User: An aspartate, the first of three in a row, sits in a loop beside the strands of this site on a Nocardia cold-shock protein.

The target is: MSPAPVSQVERCSGVVSWFDAAKGFGFLVADDDPVPVFVAYTGIEGPGYRTLHAGQVVTFERTVGPRGPEAGAVRAAS

The starting nanobody is: QVQLQESGGGLVQAGGSLRLSCAASGTISSIIIMGWYRQAPGKERELVAGIFSSGRTVYADSVKSRFTISRDNAKNTVYLQMNSLKPEDTAVYYCAAVDGRGGLKVYWGQGTQVTVSS

Here is the predicted structure of the unmutated complex.
């Protein structure tokens, strides 16, 4: 038996469209779909900064959230 | 380790064209995107254009329809064709490559000056 998780999570590459560091959220665009993907600071992985900058390359997990596509486990190119 | 060799910058009259090249060498099998950023005096560095390993491209709104990024996979080289150049395109242009392994390390070229005179 091989239980597979039923998941809408997929790992994507993309770029940051914009991120408001004061408010702690912004949007990403994945390499496979122009629809913006919401990201909050709580979705950013790793030690160090919990902020993003426009044009920064990212990888992230994309899911369907209550406001549409949403990013978690975001890793940003430094 | 990835090394990037840029070429093609210079001085050009408004309305003119330039083609930038960036050749990548070294351990390039895990590069997920190559592209161009630019930085004008007094401004922050901004993404101009990128091409993902999938072939999908992204452009800054300010350069859409005027600039085209392309890739020659055999040469591991990306090109930025810049048409209808404007004085506001004046900047240092940096090639960048992002390795998708090991935390998304960014490799930068040394930069090439593009100056657009009116």

Numbering each chain sequentially, where do they meet?

Model: Binder Phe52 and Arg56, in CDR2, meet that aspartate, target Asp31. Binder Ile33, in CDR1, and Val98, in CDR3, touch target Val57, while more of CDR3 lies along the target's tail. Every structure and binding outcome here is computed, not measured.

User: Binder Val106, in CDR3, touches target Ala77. Would you expect Val106Ile to loosen the modelled hold?

Model: No, it tightens in the prediction, making this the current lead. Ile106 rests against target Ser78, and both it and binder Leu104 gain backbone hydrogen bonds there. The larger side chain may help settle the two backbones together.

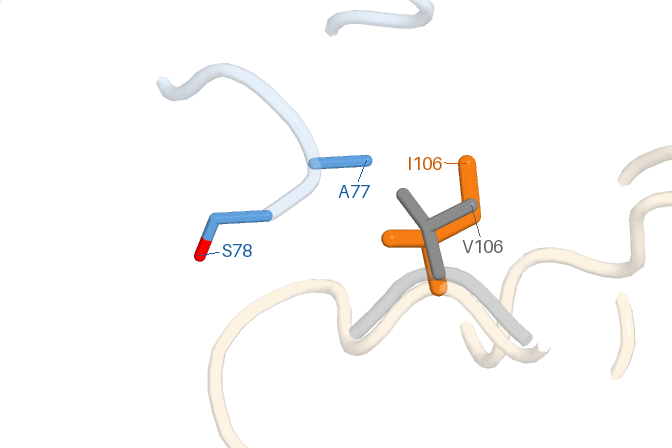
Val106Ile near target Ala77 and Ser78, with the old side chain gray, the new orange and target residues blue. In every panel, a dashed line is a polar contact in that particular model; the text goes by what most predictions agree on, which may be fewer bonds.

User: Binder Phe52 covers target Ser13, Gly14, Val15 and Asp31. Is Phe52Asn predicted to bind worse than the current lead?

Model: Yes, far worse, with no reliable placement. A small amide probably cannot replace a ring lying over the surface that glycine leaves open.

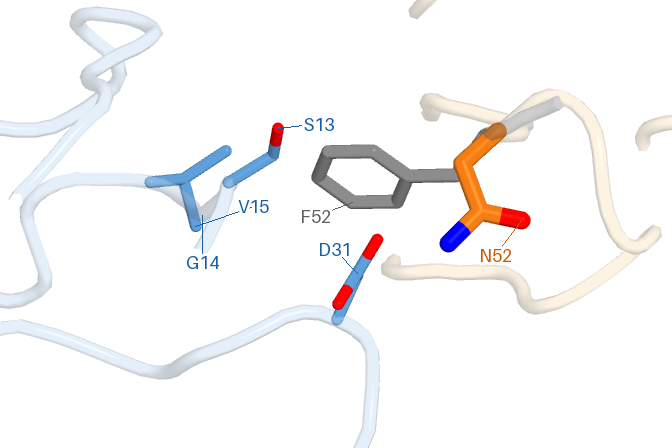
Phe52Asn overlaid on the lead's pose, near target Gly14 and Asp31.

User: Binder Arg56 hydrogen-bonds to target Asp31's backbone and touches Pro34. Does Arg56His raise, lower or preserve predicted binding?

Model: It lowers it sharply, leaving the pose uncertain. Histidine is shorter and mostly neutral, so it may suit this acidic loop poorly.

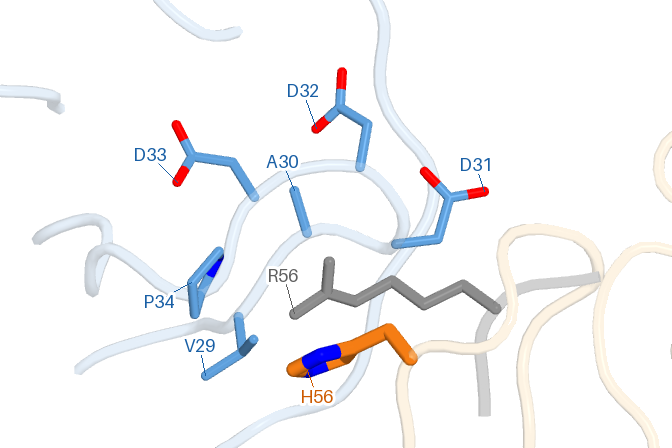
Arg56His near target Asp31 and Pro34.

User: Does Arg56Ser, at that same loop contact, weaken or strengthen the modelled association?

Model: It weakens it greatly, and no dependable pose emerges. Serine likewise lacks arginine's reach and charge.

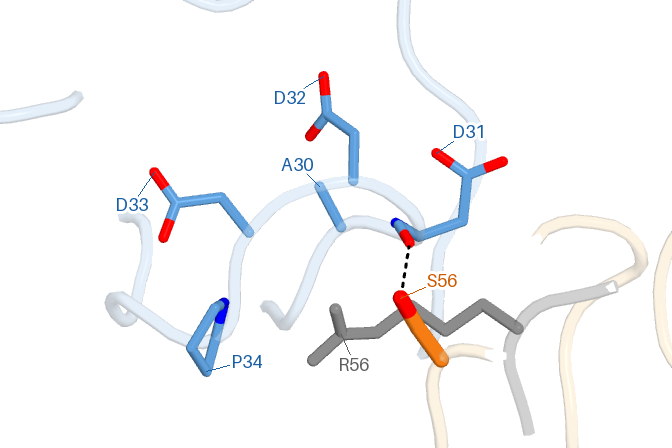
Arg56Ser near target Asp31 and Pro34.

User: Characterise the predicted outcome of Phe52Gly, which removes the ring over target Gly14.

Model: Binding is severely impaired in the model, and the complex is unresolved. Losing the ring's broad contact is a likely cause.

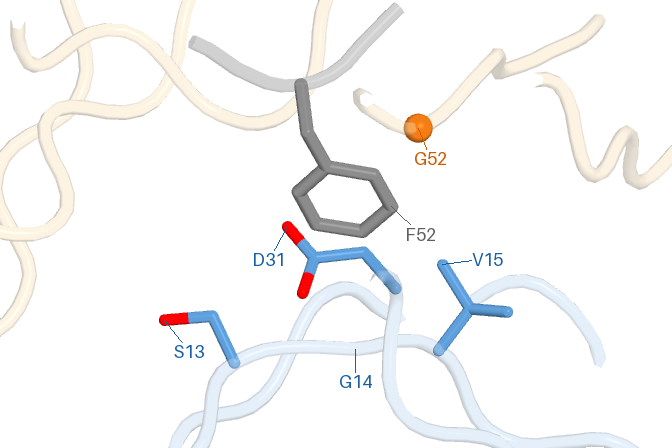
Phe52Gly near target Ser13, Gly14 and Val15.

User: Binder Ile32, in CDR1, grazes target Ser13, Val57 and Thr59. Does predicted binding rise after Ile32Val?

Model: No, it falls steeply, with no trustworthy pose. Such light contacts don't explain the cost of one methyl group.

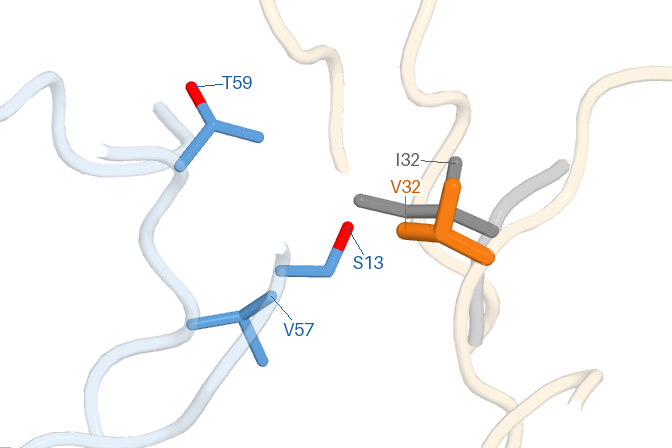
Ile32Val near target Ser13, Val57 and Thr59.

User: Binder Leu104 nestles among target Val58, Thr59, Arg75, Ala76 and Ala77, and Arg56 meets the acidic loop. Would Leu104Phe with Arg56Ile loosen the modelled hold?

Model: Yes, the predicted hold is far looser and the placement unclear. This trial cannot separate added bulk from lost charge.

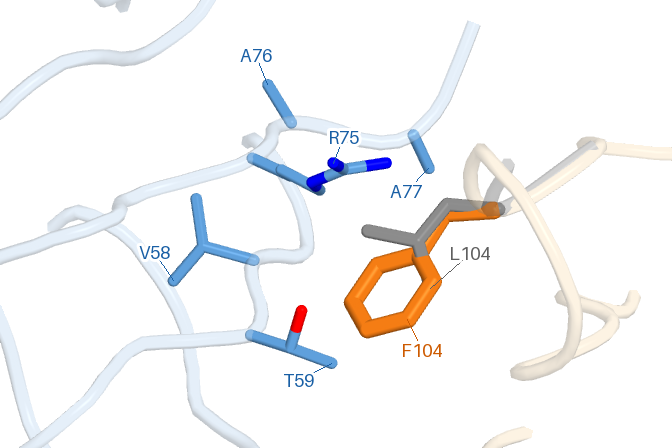
Leu104Phe overlaid on the lead's pose, near target Thr59 and Arg75.

User: Is Leu104Phe alone, in that same niche, predicted to bind worse?

Model: Yes, much worse, again without a convincing pose. The ring may be too bulky to fit there.

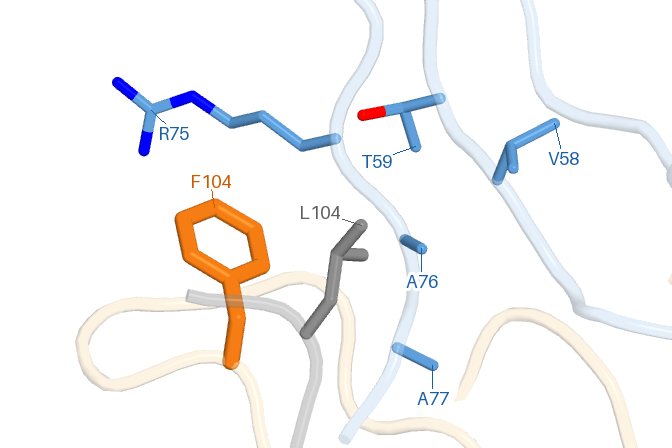
Leu104Phe overlaid on the lead's pose, near target Val58 and Ala76.

User: Consider Ser54Arg, where the CDR2 serine brushes target Asp31. Does it raise, lower or preserve predicted binding?

Model: It raises it, and becomes the current lead. Arg54 only skims target Asp31 and Asp32, while binder Arg56 gains contact with Asp33. Extra positive charge plausibly complements the three aspartates.

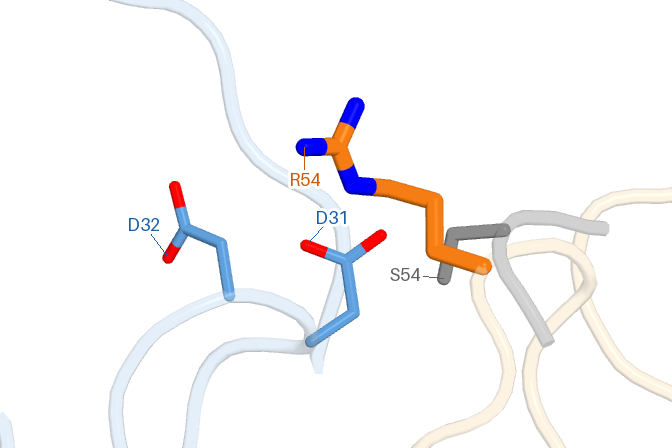
Ser54Arg near target Asp31 and Asp32.

User: Binder Ile32 still grazes target Ser13, Val57 and Thr59. Does Ile32Asp weaken or strengthen the modelled association?

Model: It weakens it greatly. Asp32 on the binder hydrogen-bonds to target Ser13, but binder Val98 loses target Ala77. Isoleucine's shape may support the binder's loops in a way one hydrogen bond cannot replace.

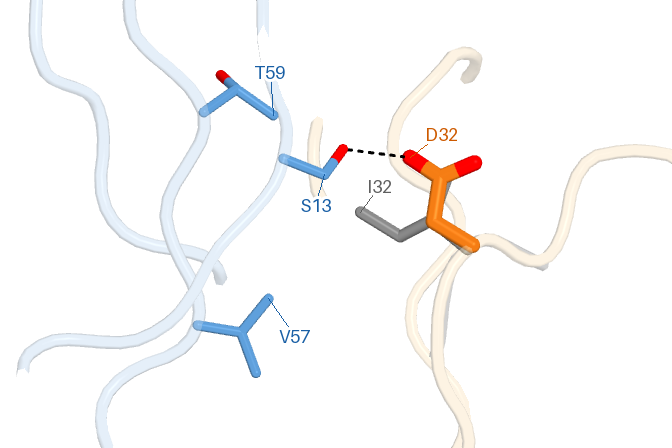
Ile32Asp near target Ser13, Val57 and Thr59.

User: Binder Ile33 rests on target Val57, and Arg54 skims Asp31 and Asp32. Characterise the predicted outcome of Ile33Phe with Arg54Lys.

Model: Predicted binding improves, and both mutations enter the current lead. Phe33 keeps the Val57 contact, while Lys54 lies against target Asp31 and forms a salt bridge. Broader hydrophobic cover or better charge pairing could be responsible, as neither mutation is isolated.

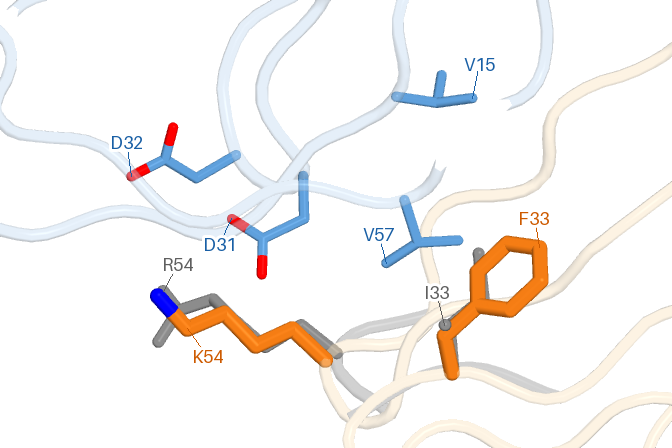
Ile33Phe and Arg54Lys near target Val57 and Asp31.

User: Binder Lys54 holds that bridge, and Ile32 lightly meets the strands. Does predicted binding rise after Ile32Pro with Lys54Ser?

Model: No, it drops a long way. Pro32 has no stable contact, and Ser54 merely brushes Asp31. Binder Val58 loses target Val15, and Leu104 loses Arg75 and Ala76. The bridge's loss and a proline-distorted CDR1 may both contribute.

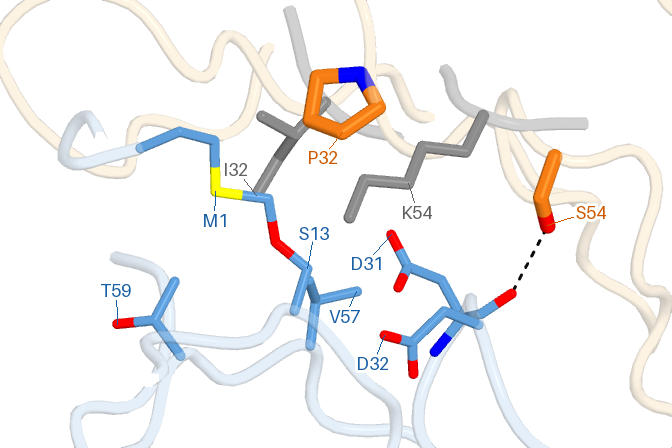
Ile32Pro and Lys54Ser near target Ser13 and Asp31.

User: Binder Gly102, in CDR3, hydrogen-bonds through its backbone to target Arg75. Would Gly102Asp loosen the modelled hold?

Model: No, the predicted hold is about the same, and the current lead stays. Asp102 makes no lasting target contact, suggesting the bond is dispensable.

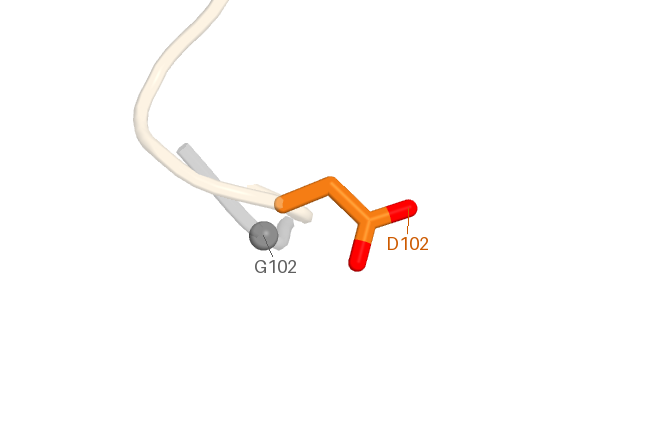
Gly102Asp, with no target residue close enough to draw.

User: Binder Phe52 now covers target Ser13, Gly14 and Asp31. Is Phe52Asp predicted to bind worse?

Model: Yes, far worse, with no credible pose. Again the ring is lost, and the new charge may also repel Asp31.

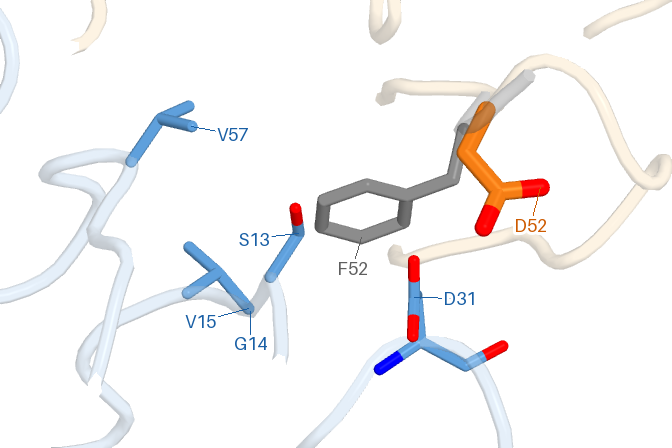
Phe52Asp overlaid on the lead's pose, near target Gly14 and Asp31.

User: Binder Arg56 touches target Asp31, Asp33 and Pro34, while Ile106 touches Ala77 and bonds to Ser78. Does Arg56His with Ile106Pro raise, lower or preserve predicted binding?

Model: It lowers it heavily. His56 keeps only Asp31, Pro106 just grazes Ser78, and both backbone bonds to Ser78 disappear. Proline lacks an amide hydrogen, which could disrupt that pairing, but Arg56His alone already fares badly in an earlier lead.

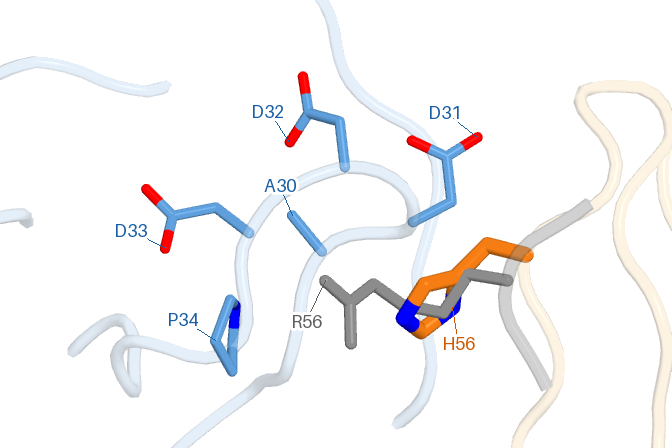
Arg56His near target Asp31, Asp33 and Pro34.

User: Binder Gly103, in CDR3, scarcely touches target Arg75. Does Gly103Thr weaken or strengthen the modelled association?

Model: Neither, so it is not carried forward. Thr103 has no persistent contact, suggesting this position lies outside the core interface.

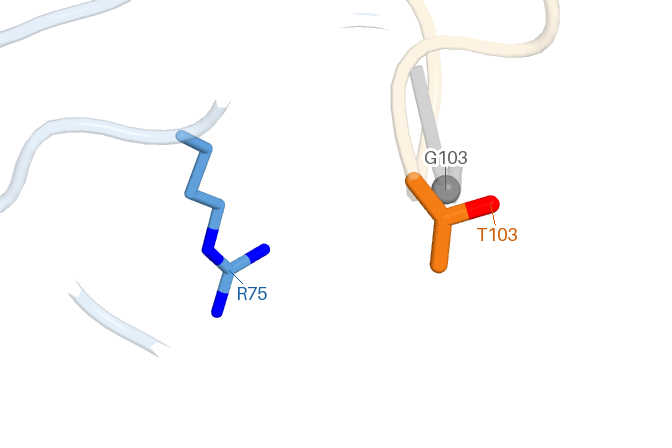
Gly103Thr near target Arg75.

User: Binder Phe33 rests on target Val57, and Leu104 on Thr59 and the tail. Characterise the predicted outcome of Phe33Pro with Leu104Phe.

Model: Modelled binding is badly impaired, with no settled pose. Leu104Phe is costly alone in an earlier lead, so proline's share is unknown.

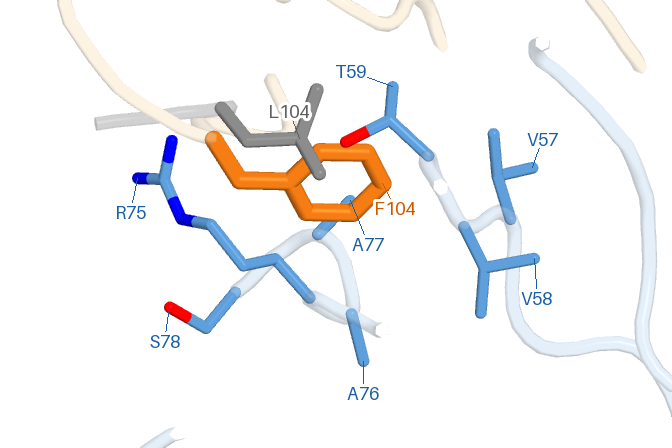
Leu104Phe overlaid on the lead's pose, near target Thr59 and Ala77.

User: Binder Leu104 touches target Thr59, Arg75, Ala76 and Ala77, and bonds to Ser78's backbone. Does predicted binding rise after Leu104Thr?

Model: No, it stays roughly flat, and the current lead stands. Thr104 keeps Thr59, Ala77 and the Ser78 bond, and adds a hydrogen bond to Thr59. Binder Lys54 also gains a salt bridge with target Asp32. These polar gains may offset the lost packing.

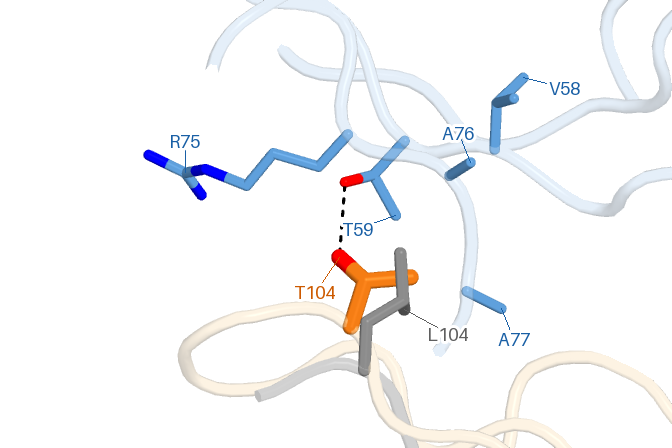
Leu104Thr near target Thr59 and Ala77.

User: Which design is best overall?

Model: The one carrying Ile33Phe, Ser54Lys and Val106Ile. It is predicted to bind far better than the start, with a confidently modelled interface.

Its sequence is: QVQLQESGGGLVQAGGSLRLSCAASGTISSIIFMGWYRQAPGKERELVAGIFSKGRTVYADSVKSRFTISRDNAKNTVYLQMNSLKPEDTAVYYCAAVDGRGGLKIYWGQGTQVTVSS

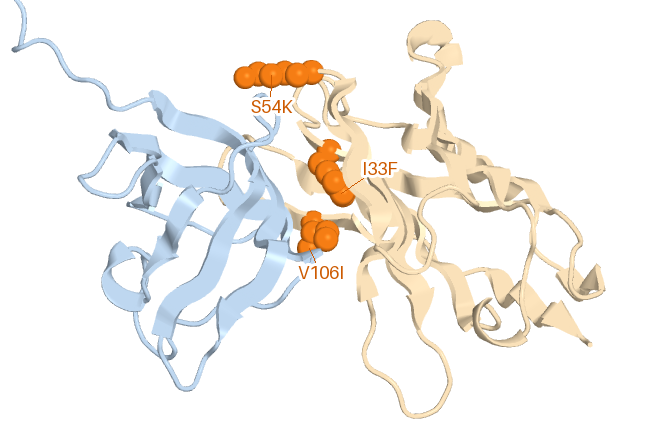
The final complex, target pale blue and binder pale orange, with changed side chains as orange spheres.

User: What does this target want from a binder?

Model: The predictions favor a ring at binder position 52 over target Ser13 and Gly14, and long, positive side chains at 54 and 56 beside the aspartates. They favor hydrophobic residues at 33 and 98 on target Val57, leucine or threonine at 104, and isoleucine at 106, with backbone bonds to target Ser78. Framework Tyr37 and Leu47 meet target Gly55, but go untested.

Binder positions 102 and 103 tolerate the mutations tried. The predictions argue against small residues at 52, shorter uncharged ones at 56, phenylalanine at 104, and replacing Ile32. Prolines also look risky, though they appear only in paired mutations.